Substitutions in a nanobody against a VapC9 PIN-like protein

The starting design was a 115-residue nanobody (VHH) modelled against a VapC9 PIN-like domain-containing protein from a Nitrososphaeria archaeon. No binder here was made or tested; all structures and binding effects are predictions.

Target sequence: MEALLDTSFLMLIAEVGRDIISIIEDRLNDRLEPVVIKSVIDELVEISRRGGKRALIAKTALKVASSMKRIDSGIDVSTDEQLVRLSREMGVIVITSDFEMSRRLRESGCRYIYVNKRGEVYLNL

Starting design: QVQLQESGGGLVQPGGSLRLSCAASGSISSIYYMGWYRQPPGKQREWVATIDNRGSIYYADSVKGRFAISRDNAKNTVYLQMNDLKPEDTAVYYCNALTRSGRSWGQGTQVTVSS

In silico complex, binder last:
Amino acid sequence: MEALLDTSFLMLIAEVGRDIISIIEDRLNDRLEPVVIKSVIDELVEISRRGGKRALIAKTALKVASSMKRIDSGIDVSTDEQLVRLSREMGVIVITSDFEMSRRLRESGCRYIYVNKRGEVYLNL
Amino acid sequence: QVQLQESGGGLVQPGGSLRLSCAASGSISSIYYMGWYRQPPGKQREWVATIDNRGSIYYADSVKGRFAISRDNAKNTVYLQMNDLKPEDTAVYYCNALTRSGRSWGQGTQVTVSS
């Protein structure tokens, strides 16, 4: 199944080093096909330029994302809004580790997966 | 590049029906999704319906049950059948295609629902 990955989730998998995608695939009994929008890549690039520990994690996240399918949403709105609109328009799940984003996805009627900092997976499909 | 051409707009009375068409040409193999947006007078463009490569269909709540999106793969054409039209459906309707490099938009076709 295709899944849109947000910036927070890419940062999480880059920092933790666990195969969280495989954990999710086991929970779903299905293969994930990660998709990353250009706006998420742009956010990671900006974080990677600020320096410090987060910049190093963002550089790793960019390397991880380089093997993933990339699309440009073509909508000139915030990254979070792009993900909400794409999820609704195309019936594609969103994977996030940002609790506020998970609330926004739920309130917008989107299917999503929330992963907390401990790597615990919560399905709202 | 993908080019989109809409047709089928017009003036119709409340309760009436219209069928919009959108023909795609150019780099059509790059299209992930096709669909319809609309822009009511003085309002922002809003999503209406989507059909994906696998034939899955999604609607905005405001049109669910009244509108039907379909696709003819042989003609690379997407249709929007609009039934039980209401004055609030008055808008310019835009075909769109999401591709690897972004969205392509048609020029729009006016739909006016008025007595």

Numbering is sequential along each chain, not by an antibody scheme. The nanobody's framework residues Tyr37 and Trp47, with Thr50 and Tyr58 of CDR2, lay against the target's helical Arg88, Glu89 and Met90 and the adjoining Gly91. In CDR1, Tyr32 rested on target Lys69 and Ile71, while Tyr33 reached Glu2 and Met90. CDR3 followed the target loop from Asp72 to Ile75, with Arg103 also reaching Glu89. Each trial was built on the best design so far, the incumbent.

Trial 1. Binder Arg103 to Tyr, in CDR3, was predicted to bind worse than the incumbent. The arginine had hydrogen-bonded to the target's Ser73 backbone, packed against Gly74 and Ile75, and formed a salt bridge with Glu89. The variant could not be placed with confidence. A neutral ring cannot supply that salt bridge, which may explain the loss.

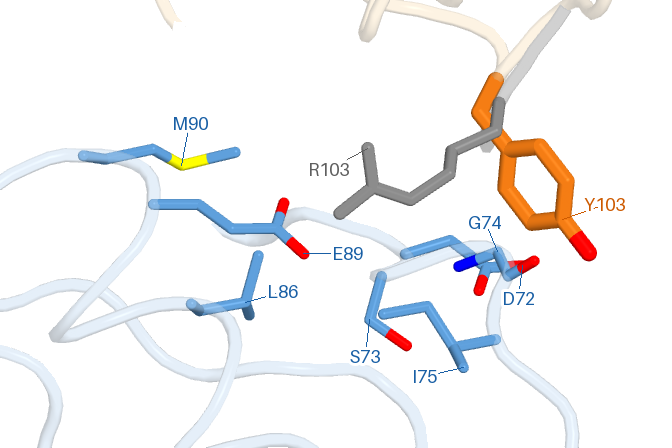
Arg103 to Tyr, laid onto the earlier pose near target Ser73, Gly74, Ile75 and Glu89, with the old side chain gray, the new one orange and target residues blue. Throughout, dashed lines are the polar contacts of just the one model drawn; the text goes by what most predictions agree on, which may be fewer bonds.

Trial 2. With Ser101 to Gly in CDR3, the modelled association seemed to hold. The serine had only grazed target Asp72 and the glycine made no lasting contact, so the hydroxyl apparently contributed little. Ser101 stayed.

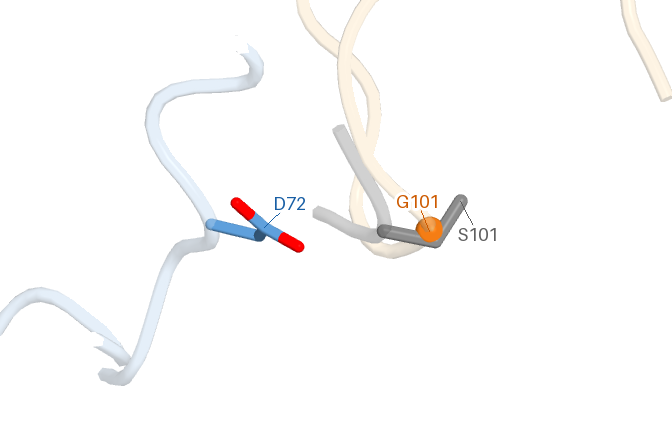
Ser101 to Gly, with target Asp72.

Trial 3. For Gly102 to Pro in CDR3, the computed interface bound worse. The glycine had brushed target Asp72 and Gly74, and the variant had no reliable pose. Proline restricts the backbone and may have disturbed the loop just before Arg103.

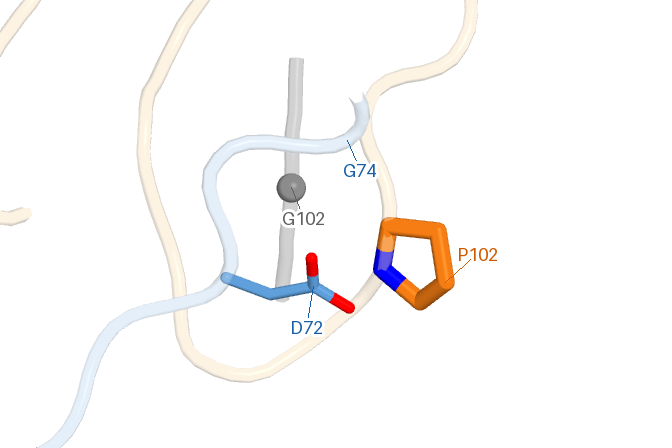
Gly102 to Pro, with target Asp72 and Gly74.

Trial 4. Ser101 to His left predicted affinity about where it was, and was not kept. The light touch on target Asp72 disappeared, as did the hydrogen bond from binder Tyr33 to target Glu2. Neither seemed essential.

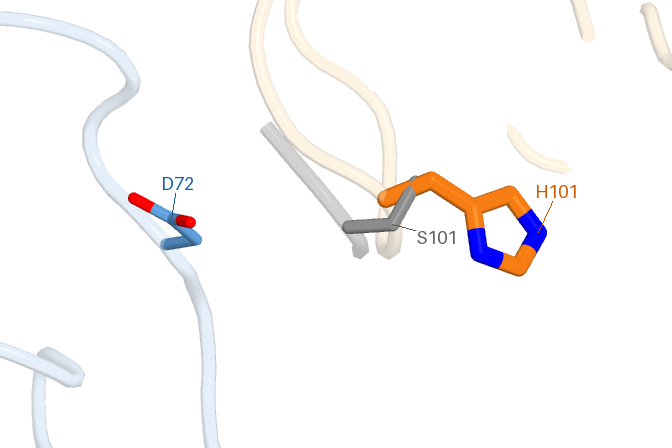
Ser101 to His, with target Asp72.

Trial 5. Weaker binding was computed for Arg103 to Lys. The positive charge remained, yet no dependable pose emerged. Taken with the tyrosine result, this suggested that arginine's longer reach and flat guanidinium group were needed to engage the target's Ser73 backbone and Glu89 together.

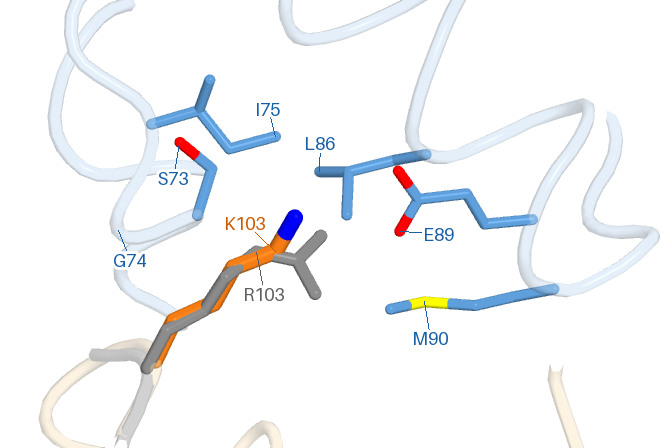
Arg103 to Lys, laid onto the earlier pose near target Ser73, Ile75 and Glu89.

Trial 6. The Gly102 to Asp variant was a weaker predicted binder than the incumbent, and its placement was uncertain. A carboxylate where glycine had skimmed target Asp72 could have been repelled, or could have strained the loop.

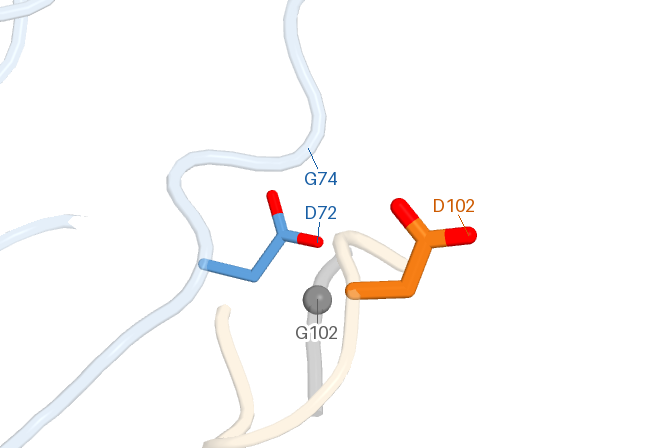
Gly102 to Asp, with target Asp72 and Gly74.

Trial 7. According to the prediction, Leu98 to Phe in CDR3 bound far worse than the incumbent. The leucine had nestled against target Ser73 and Met90, whereas the variant found no convincing pose. Both side chains are hydrophobic, so the larger, rigid ring was probably a poor fit.

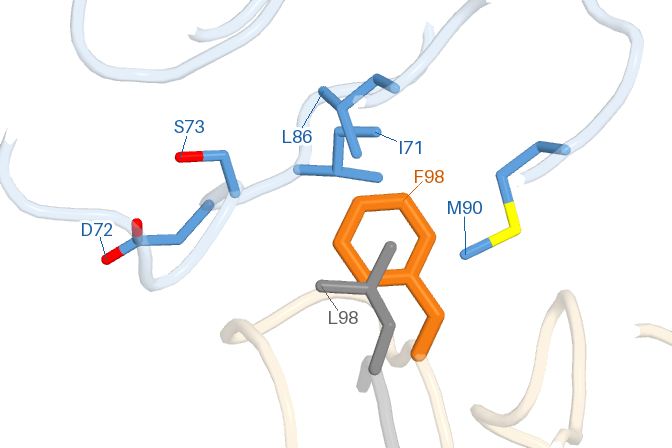
Leu98 to Phe, with target Ser73, Leu86 and Met90.

Trial 8. With Thr99 to Asn, Arg100 to Lys and Ser101 to Pro together in CDR3, the modelled association seemed to deteriorate. Arg100 had shared a backbone-to-backbone hydrogen bond with target Asp72, which both its neighbors lightly touched. The variant's pose was unresolved. Proline may have reshaped the loop, but no one substitution could be blamed. The starting design remained the incumbent.

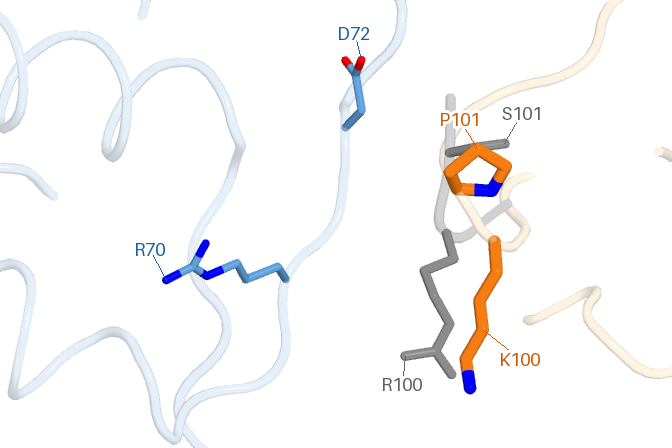
Arg100 to Lys and Ser101 to Pro, with target Arg70 and Asp72.

Trial 9. For Tyr33 to Ile in CDR1, the computed interface bound better. The tyrosine had hydrogen-bonded to target Glu2 and leaned on Met90. Isoleucine gave up that bond but packed against both Glu89 and Met90, suggesting that a compact nonpolar side chain suited the helix surface better. This variant became the incumbent.

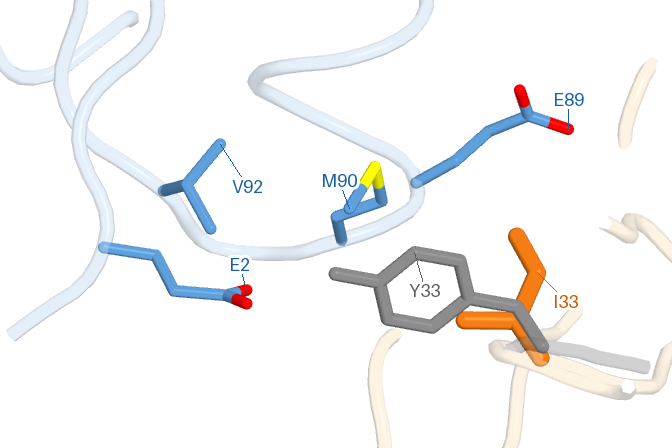
Tyr33 to Ile, with target Glu2, Glu89 and Met90.

Trial 10. Tyr32 to Arg in CDR1 appeared to raise predicted affinity. The tyrosine had lain on target Lys69 and Ile71; the arginine instead formed a salt bridge with Glu2 and packed against Met90. Pairing with the carboxylate that Tyr33 once engaged plausibly outweighed the lost contacts, including that of binder Arg103 with target Gly74. Arg32 was carried forward alongside Ile33.

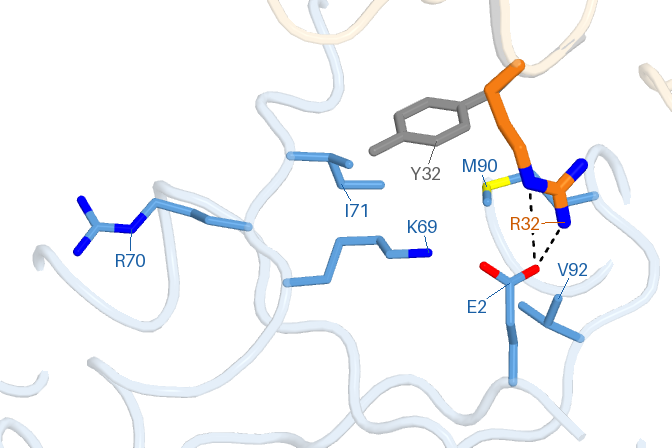
Tyr32 to Arg, with target Glu2, Lys69, Ile71 and Met90.

Trial 11. Essentially unaltered binding was computed for Ser101 to Gly on the new incumbent. Neither residue kept in contact with the target, consistent with a tolerant position. The serine was retained.

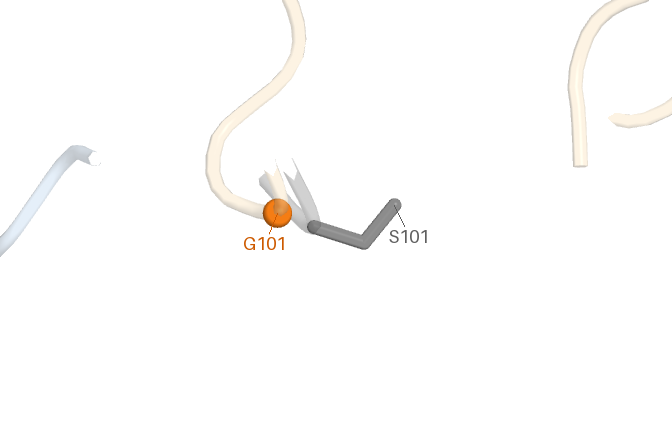
Ser101 to Gly, with no target residue near enough to draw.

Trial 12. The variant combining Ser30 to Arg in CDR1 with Arg100 to Lys and Ser101 to Gly was about level with the incumbent in predicted binding. None of the three original residues held a stable contact in that design. Arg30 made none either, Lys100 regained the backbone hydrogen bond to target Asp72, and Gly101 grazed the same residue. These contacts brought no evident net benefit, and the set was dropped.

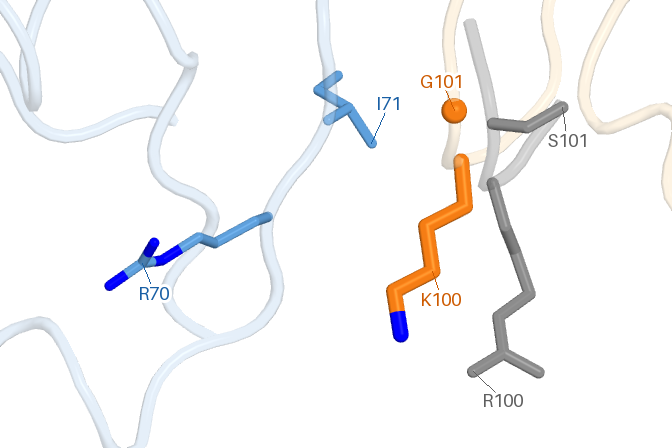
Arg100 to Lys and Ser101 to Gly, with target Arg70 and Ile71.

Trial 13. According to the prediction, Gly102 to Ser bound much like the incumbent, which stayed. The faint contact with target Asp72 vanished. Binder Arg103 recovered its packing on target Gly74, while binder Arg32 lost its packing on Met90. A small, neutral side chain thus seemed acceptable where proline and aspartate had not been, although those were tried before CDR1 changed.

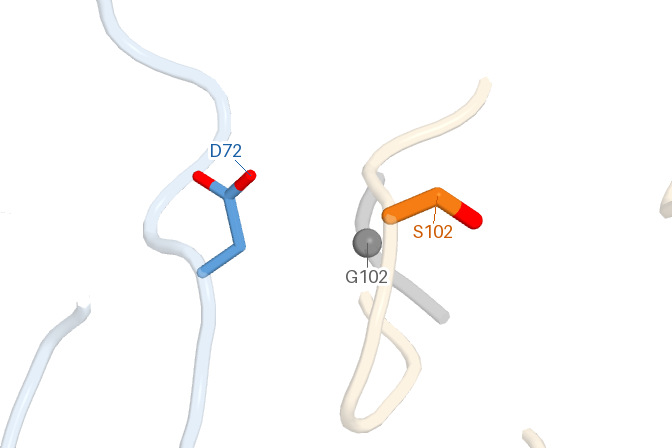
Gly102 to Ser, with target Asp72.

Trial 14. With Arg54 to Lys and Ile57 to Thr in CDR2, plus Ser101 to Gly, the modelled association seemed to improve. None of these positions had a persistent target contact before or after, so the contacts did not explain the gain. Ser101 to Gly alone had been neutral, which pointed to the CDR2 substitutions or the combination. All three were carried forward.

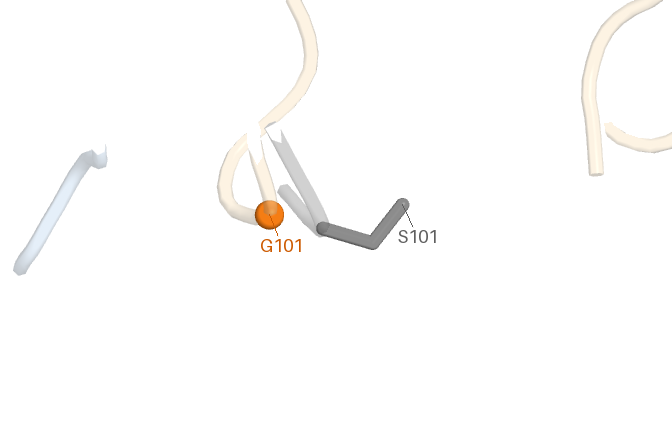
Ser101 to Gly, with no target residue within drawing range.

Trial 15. For Met34 to Leu in CDR1, the computed interface bound about the same. Neither side chain engaged the target steadily. This position usually faces the nanobody core, where such a hydrophobic exchange is often tolerated. Met34 stayed.

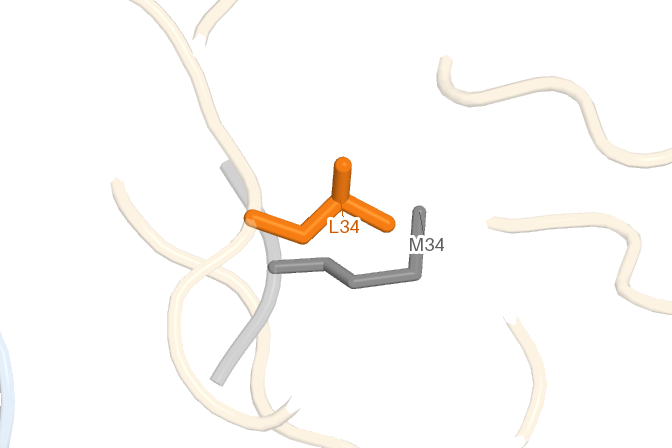
Met34 to Leu, with no target residue close enough to show.

Trial 16. Arg103 to Glu left predicted affinity far lower. The arginine's links to target Ser73, Gly74, Ile75 and Glu89 were gone, and the binder took a different pose, with Glu103 against the like-charged target Glu2. Reversing the charge presumably turned attraction to Glu89 into repulsion.

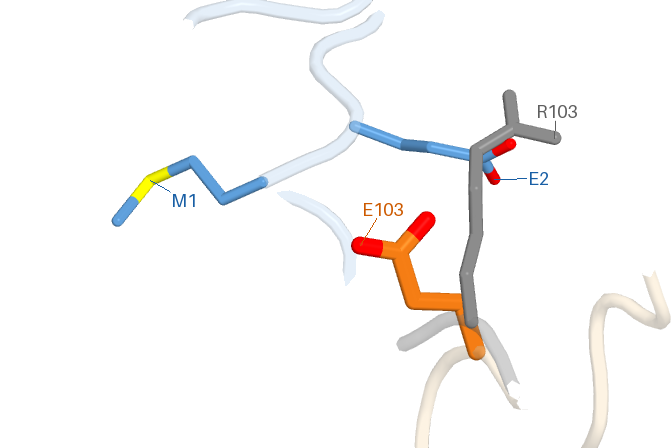
Arg103 to Glu, with the old binder laid onto the new pose near target Met1 and Glu2.

The best design came from trial 14 and carried Tyr32 to Arg, Tyr33 to Ile, Arg54 to Lys, Ile57 to Thr and Ser101 to Gly. It was predicted to bind far better than the start, with moderate confidence in the modelled interface.

Final design: QVQLQESGGGLVQPGGSLRLSCAASGSISSIRIMGWYRQPPGKQREWVATIDNKGSTYYADSVKGRFAISRDNAKNTVYLQMNDLKPEDTAVYYCNALTRGGRSWGQGTQVTVSS

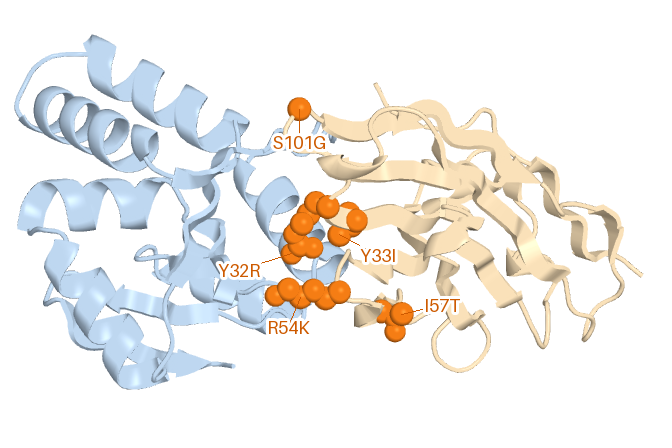
The final complex, with the target pale blue, the binder pale orange and side chains differing from the start as orange spheres.

The predictions favored a binder centered on target Glu89. Binder Arg103 paired with it while holding the loop from Ser73 to Ile75, Tyr37 hydrogen-bonded to it, and Thr50 bonded to its backbone. Around these, Trp47 covered target Arg88 and Glu89, Tyr58 covered Met90 and Gly91, and Asp61 formed a salt bridge with Arg88. Of those binder residues, only Arg103 was varied.

The modelled preferences were arginine at 103, arginine at 32 to meet target Glu2, a compact hydrophobe at 33 against the helix, leucine at 98, and glycine or serine at 102. Position 101 accepted serine, glycine or histidine. The predictions argued against tyrosine, lysine and especially glutamate at 103, phenylalanine at 98, and proline or aspartate at 102.